Fitting a minibinder to a bacterial SCP2 domain

A methionine on a helix of the target, with a second methionine one turn away, marked the site addressed by this 88-residue minibinder. The target was a bacterial SCP2 domain-containing protein. All structures and binding effects described here were computed, and none has been tested by experiment.

Target sequence: MPSSHNSKVTIEQIIKKLPSRFQPDQAGETSAIFQFKITDKFPFYFDISNQECRIHQSEHEDPNITLTMREHTFIALMSGDIDGMSAFMKGDLKAQGNVILATSLSKLFKRKAADRKKLST

Starting binder sequence: MSREERVDVKLIVLFLEQLIGLVERDGFSAREVYEVYEGAVRPVVERNPALAGIRAAGRAAYERARTDEEALRALRRALRAYERRARQ

The predicted pose of the binder on its target:
């Protein structure tokens, strides 16, 4: 059997595992709604407060920050293949609302091993 | 300092750390990164004279920069100033 050349990670699989990546001890005083608009899939948002993260697959009526991107960008971000600030600089990720708040996401969720390679030297 | 200001200052510190990382590891120009920093923080700092002062001092250093390394030093100077503010 040839090994899978085209292993696919889906946004649904990533969202299912996101609660296990949440870091309550890094949340501090964070109380915010982080809306994700994945333009070729579906919207979802994080409701972060009291060191808890709840995920809803819908649009919130008044999010603090809205992050808009295509599915492949979201998957690459969550896999650690690209940096969120870099994606923002290139326009692959658009941010509306409290832009500096979006930077807290890197602390709120555990990093993948690929991110550590990018941070070396 | 208010609780709200303290939260804002800590987020600005984290934002700057990530931007500086882009310059150091991913080959982004410090000048491009400086302009992104200013655009993102301006609405947060405009209403706070202490933070506006930090922004203005950093801008002055940035405008005198003749090399990308000097622009990066302006970013680091701004970062250190926000870090000091967070401790007061």
């Amino acid at each position: 059997m040839p090994s899978s050349h085209n292993s696919k990670v889906t946004i649904e699989q990533i969202i299912k595992k996101l609660p296990s990546r949440f870091q309550p001890d890094q949340a501090g005083e964070t109380s915010a709604i982080f809306q994700f608009k994945i333009t070729d899939k579906f919207p979802f948002y994080f409701d972060i407060s009291n060191q808890e993260c709840r995920i809803h697959q819908s649009e919130h009526e008044d999010p603090n920050i809205t992050l808009t991107m295509r599915e492949h960008t979201f998957i690459a971000l969550m896999s650690g293949d690209i940096d969120g600030m870099s994606a923002f600089m290139k326009g692959d990720l658009k941010a509306q609302g409290n832009v500096i708040l979006a930077t807290s996401l890197s602390k709120l969720f555990k990093r993948k091993a690929a991110d550590r390679k990018k941070l070396s030297t | 300092m208010s609780r709200e200001e303290r939260v804002d200052v800590k987020l600005i510190v984290l934002f700057l750390e990530q931007l500086i990382g882009l310059v150091e590891r991913d080959g982004f120009s410090a000048r491009e990164v400086y302009e992104v920093y200013e655009g993102a923080v301006r609405p947060v700092v405009e209403r706070n004279p202490a933070l506006a002062g930090i922004r203005a001092a950093g801008r002055a250093a940035y405008e005198r920069a003749r090399t990308d390394e000097e622009a990066l030093r302006a970013l680091r100077r701004a970062l250190r100033a926000y870090e000091r503010r967070a401790r007061q």

The binder's first helix lay against the target's Met85 and a stretch from Val99 to Ser104. A loop and the second helix covered the target's Phe88, Met89, Val99 and Ile100. Each mutant was built from, and compared with, the best design so far, called the working design.

Predicted binding after L22M and V41F was far worse than that of the starting design. In the first helix, the binder's Leu22 had rested on the target's Met85 and Ser86, while Val41 in the second helix only grazed Ile100. The mutant had no reliable modeled placement. A bulky ring at position 41 may have crowded the helices, but the swaps were not separated.

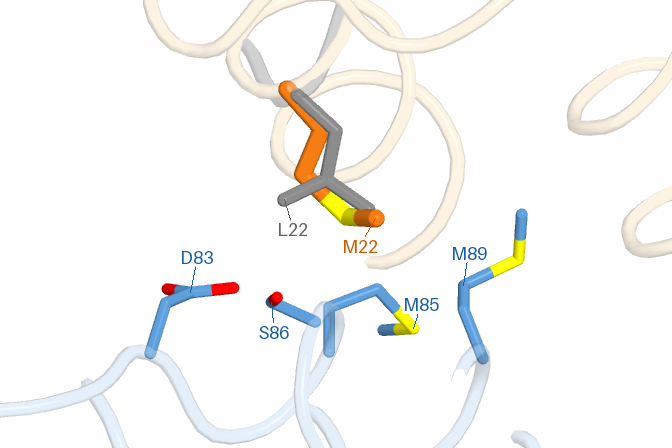
L22M, overlaid on the earlier pose near Asp83, Met85, Ser86 and Met89, with the old side chain gray, the new one orange and target residues blue. The close-ups each come from a single predicted structure, whose polar contacts are dashed; the description keeps to bonds found in a majority of the models.

The computed effect of V7R with G39A was favorable for binding. The binder's Val7 had hardly reached the target's Glu29, whereas the long, positively charged arginine formed a salt bridge with it. Position 39 made no lasting contact either way, although alanine may have steadied the second helix. The binder's Phe28 also gained contact with Lys90. Both swaps entered the working design.

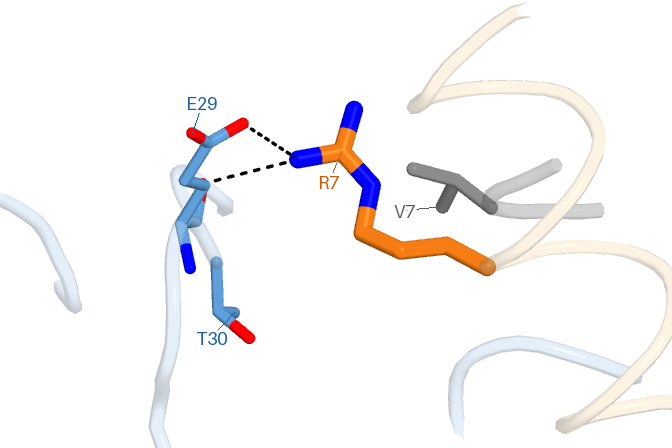
V7R beside the target's Glu29 and Thr30.

In the mutant carrying F15L and R42P, the predicted association was weaker than in the working design. The binder's Phe15 had spanned the target's Met85, Val99, Ile100 and Thr103, and the smaller leucine no longer reached Val99. The binder's Leu22 also lost Met89, and Ala40 lost Val99. Position 42 lay off the interface, but proline disrupts helices, so either swap could have been responsible.

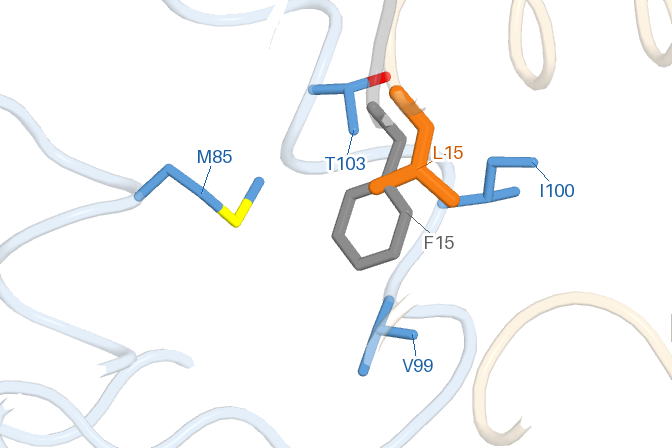
F15L with the target's Met85, Val99, Ile100 and Thr103.

L11A with Q18R seemed to diminish predicted affinity sharply. The binder's Leu11 had covered the target's Ile100, Leu101 and Ser104, while alanine merely brushed Ile100 and Thr103. Arg18 kept glutamine's contact with Met85 and added a salt bridge to Asp83, but Phe28 lost Lys90. The new charge pair apparently could not offset the lost packing.

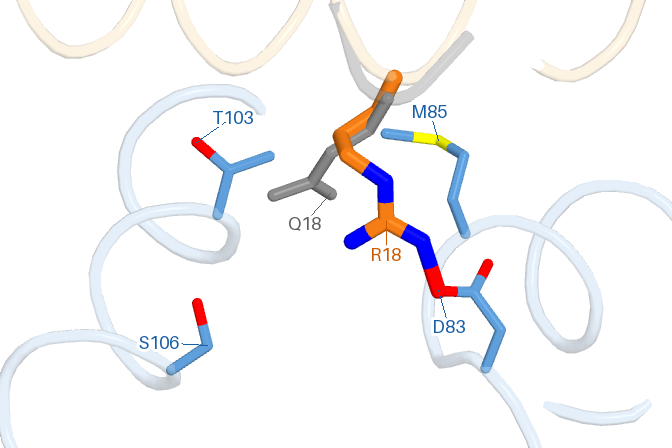
Q18R with the target's Asp83, Met85, Thr103 and Ser106.

D8E and L22A were predicted to make the binder stick more tightly. Glu8 gave up aspartate's faint contact with the target's Ile100, and Ala22 only skimmed Met85, where leucine had met Met85, Ser86 and Met89. Elsewhere, the binder's Asp26 gained a hydrogen bond to Ser86, Val33 reached Met89 and Arg7 settled against Glu29. The gain may have come from these indirect adjustments. Both swaps were kept.

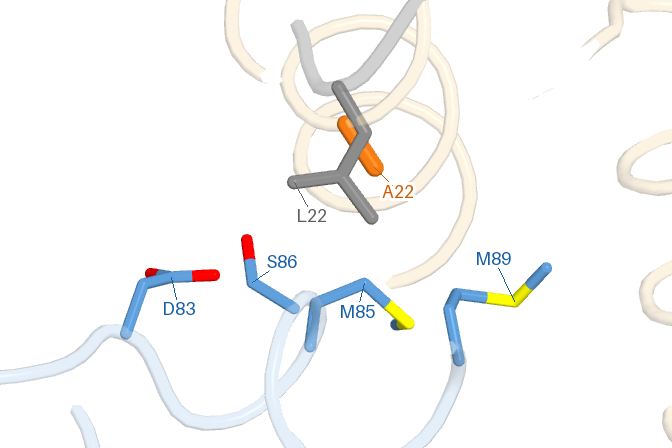
L22A with the target's Asp83, Met85, Ser86 and Met89.

Modeled binding after R3E, Q18F and F28L was far worse than that of the working design, with no dependable pose. The binder's Arg3 had paired with the target's Glu29, which glutamate would be expected to repel. Gln18 had lain on Met85 and Thr103 while donating or accepting a hydrogen bond at Ser106, something phenylalanine cannot do. Phe28, in the loop, had covered Met89 and Lys90.

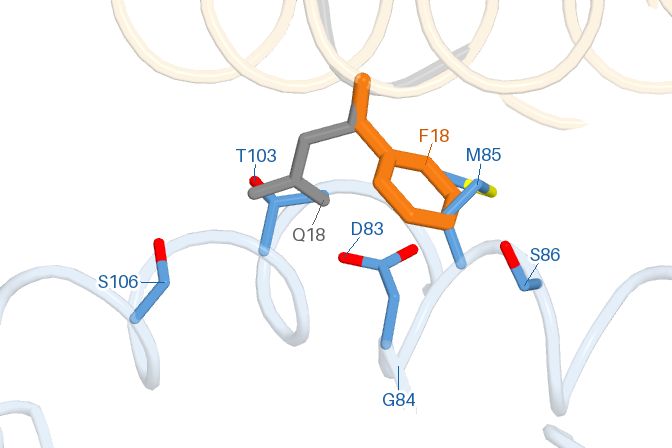
Q18F, overlaid on the earlier pose near the target's Asp83, Met85, Thr103 and Ser106.

The estimated effect of G21D with V44T was unfavorable. The binder's position 21 had no stable contact before or after. Val44 in the second helix had lightly touched the target's Ile100, and threonine lightly touched both Ile100 and Asn98. The binder's Glu32 and Val33 lost Met89, while Leu19 gained it, Arg25 packed against Asp83 and Asp26 against Lys90. This exchange offered no clear explanation for the decline.

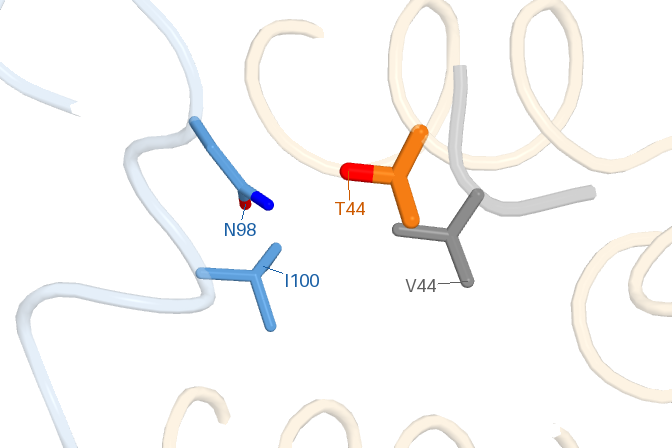
V44T with the target's Asn98 and Ile100.

In the L14E, F15L and F28Y mutant, the computed association was much weaker, and no convincing complex emerged. The binder's Leu14 had lain against the target's Thr103 and Lys107. Glutamate might have complemented that lysine, but it removed a nonpolar surface just as the neighboring Phe15 shrank and the ring over Met89 and Lys90 acquired a hydroxyl.

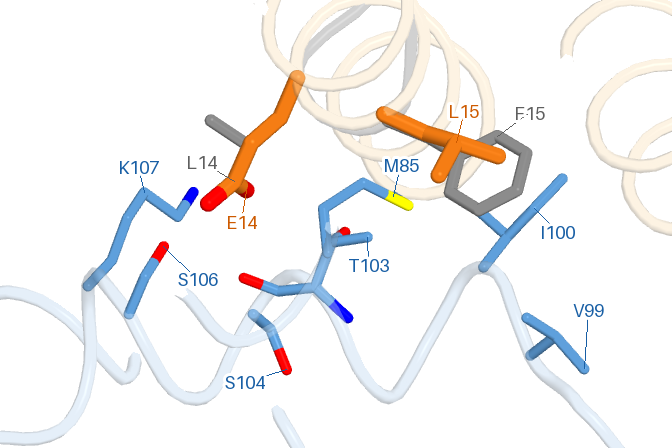
F15L and L14E, overlaid on the earlier pose near the target's Met85, Val99, Ile100, Thr103 and Lys107.

A22L with I54T seemed to leave predicted affinity intact. Leucine restored the binder's packing on the target's Met85, Ser86 and Met89, but the Arg25 salt bridge to Asp83, the Asp26 hydrogen bond to Ser86 and the Val33 contact with Met89 disappeared. Position 54, in the third helix, stayed clear of the target. Position 22 thus appeared to trade its own packing against its neighbors' contacts. The working design retained alanine.

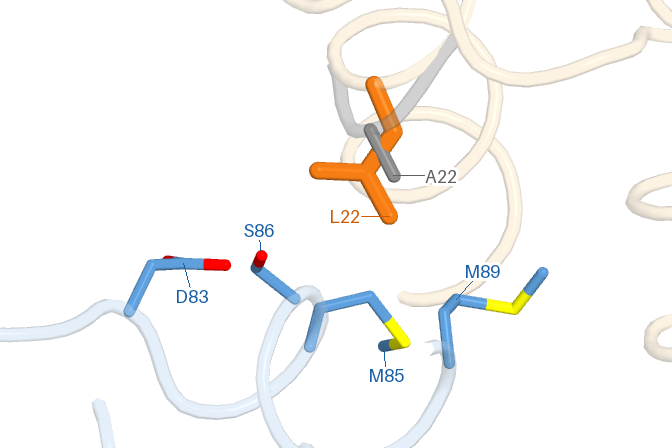
A22L with the target's Asp83, Met85, Ser86 and Met89.

Put simply, F15L, L19W and V41Y made the binder stick far less tightly in the prediction. The binder's Leu19 had shared the target's Met85 with Phe15, and Val41 had been at the margin of Ile100. Removing one ring and adding large ones elsewhere may have spoiled the fit, though without a trustworthy pose this remained an inference.

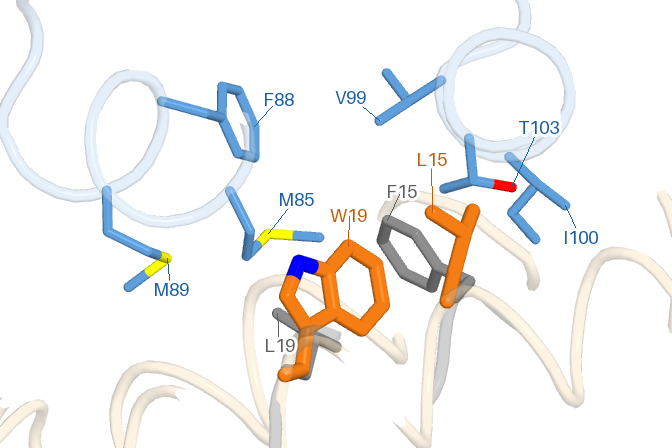
F15L and L19W, overlaid on the earlier pose near the target's Met85, Phe88, Met89, Val99, Ile100 and Thr103.

Predicted binding after L11W, L19K and F28V fell far below that of the working design, and the binder's position became uncertain. The swaps put a bulky ring where Leu11 had met the target's Leu101 and Ser104, a charge where Leu19 had met Met85, and a short side chain where Phe28 had reached Met89 and Lys90. Any of them could have disturbed the packing.

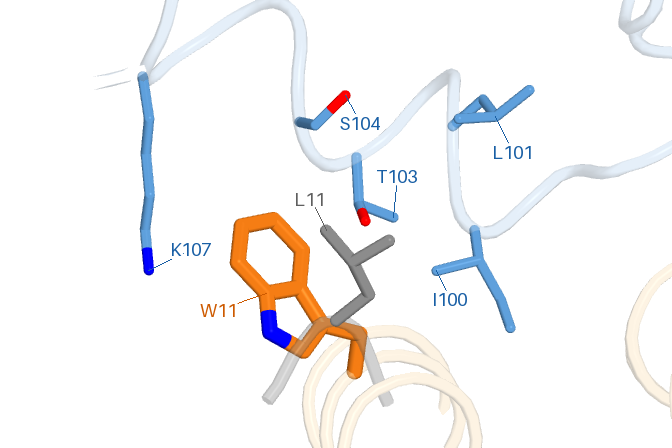
L11W with the target's Ile100, Leu101, Thr103, Ser104 and Lys107.

The computed effect of L19E with D26N was strongly unfavorable, leaving no well-defined complex. The binder's Asp26 had hydrogen-bonded to the target's Ser86, which asparagine could in principle also do. The likelier cause was glutamate in place of Leu19, since burying a charge against Met85 is costly.

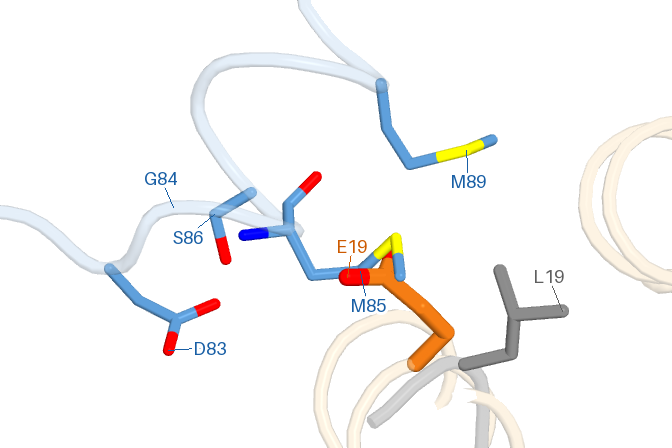
L19E, overlaid on the earlier pose near the target's Asp83, Met85, Ser86 and Met89.

With L14F, F15L and E32L, the modeled association was again much weaker and no pose was credible. Moving the binder's ring from position 15 to 14 preserved composition but turned it from the target's Met85, Val99 and Ile100 toward Thr103 and Lys107. Glu32 in the second helix had touched Met89. Greater overall hydrophobicity evidently did not ensure a fit.

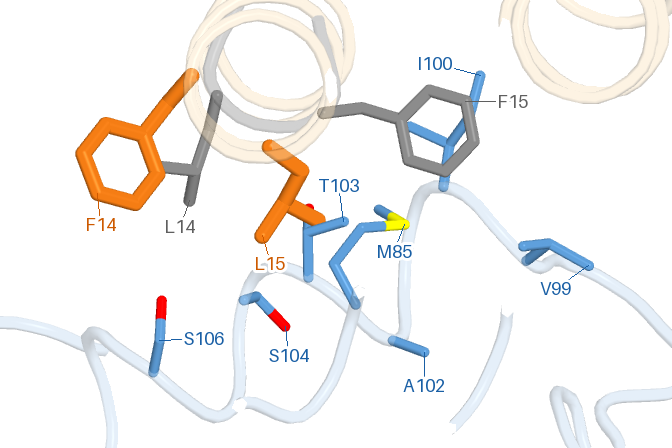
F15L and L14F, overlaid on the earlier pose near the target's Met85, Val99, Ile100, Thr103 and Ser104.

Q18F and F28L seemed to reduce predicted affinity greatly, once more without a reliable pose. The binder's Arg3 was intact this time, so its charge reversal had not been necessary for the earlier loss. Replacing the glutamine at the target's Ser106 and the ring on Met89 and Lys90 sufficed, though their separate shares stayed unknown.

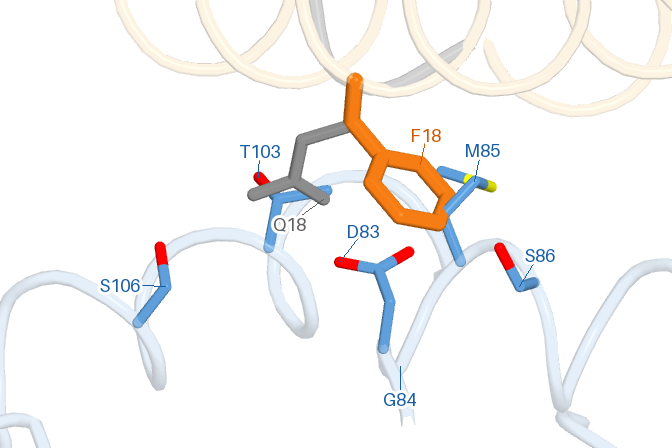
Q18F, overlaid on the earlier pose beside the target's Met85, Ser86, Thr103 and Ser106.

V13I, V33S and V44T were expected to make the binder stick more tightly. Thr44 sat more firmly on the target's Ile100 than valine had, Ser33 loosened its contact with Met89, and position 13 remained off the interface. The binder's Ala22 closed onto Met85, while Glu32 lost Met89 and Ala40 lost Ile100. V44T had also appeared in a poorer mutant, so its value was unclear or depended on context. All three swaps were carried forward.

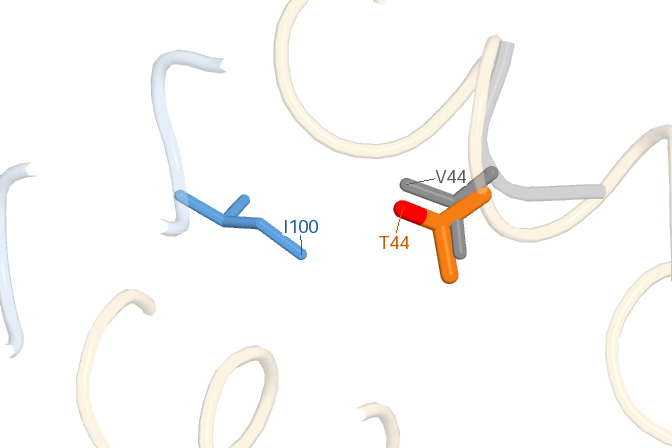
V44T with the target's Ile100.

Computed binding after R7I, E8G and F28Y was far worse than that of the new working design. The binder's Ile7 still touched the target's Glu29 but could form no salt bridge. Tyr28 kept Met89 and lost phenylalanine's contacts with Ser86 and Lys90. Gly8 grazed Ile100 as glutamate had, but may have loosened the helix. Although Arg3 gained packing on Glu29, Leu11 lost Ser104 and Ala22 lost Met85.

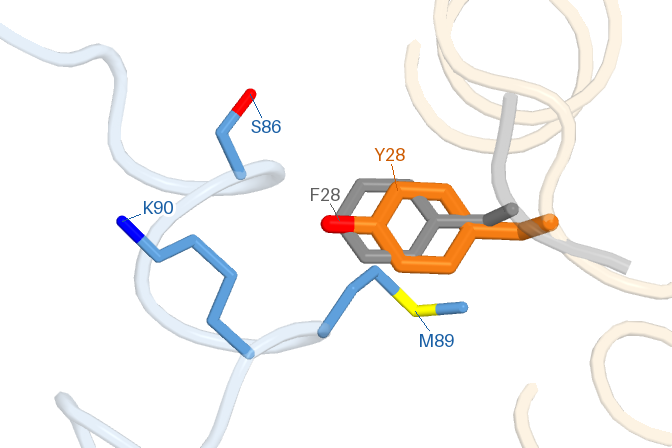
F28Y with the target's Ser86, Met89 and Lys90.

The predicted effect of F28S with V41M was strongly unfavorable, and the binder adopted a different pose. Its Ser28 hydrogen-bonded to the target's Asn98, away from the Ser86, Met89 and Lys90 surface that the ring had covered. Met41 lost valine's slight contact with Ile100. The shift suggested that Phe28 had helped fix the binder's orientation.

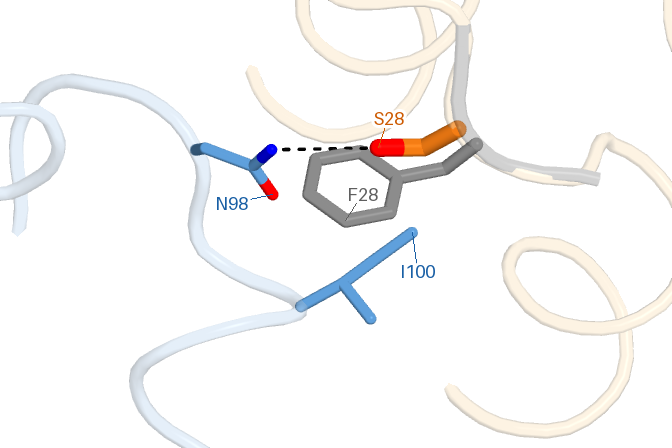
F28S with the target's Asn98 and Ile100, the old binder overlaid on the new pose.

The best design overall carried V7R, D8E, V13I, L22A, V33S, G39A and V44T. Its predicted binding was far better than at the start, and its interface was modeled with confidence.

Final binder sequence: MSREERREVKLIILFLEQLIGAVERDGFSARESYEVYEAAVRPTVERNPALAGIRAAGRAAYERARTDEEALRALRRALRAYERRARQ

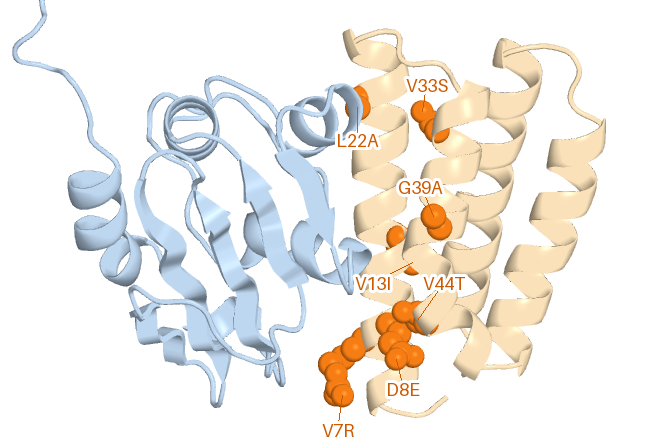
The final complex, with the target pale blue, the binder pale orange and side chains differing from the start as orange spheres.

The predictions favored a nonpolar core fitted to the target's Met85, Met89 and Ile100. On the binder, this meant leucines at 11, 14 and 19 and phenylalanines at 15 and 28, supported by Val36, Ala40 and Thr44. Around that core they favored Arg3 and Arg7 facing Glu29, Gln18 at Ser106, Arg25 at Asp83 and Asp26 at Ser86. Position 22 accepted alanine or leucine.

The changes to avoid were replacement of either phenylalanine or of Gln18, charge at 14 or 19, large size changes at 11, and added bulk at 14, 19 or 41. Every mutant with such a change had poorer predicted binding, although the swaps always came in combination, so these patterns were stronger evidence than any verdict on a single residue.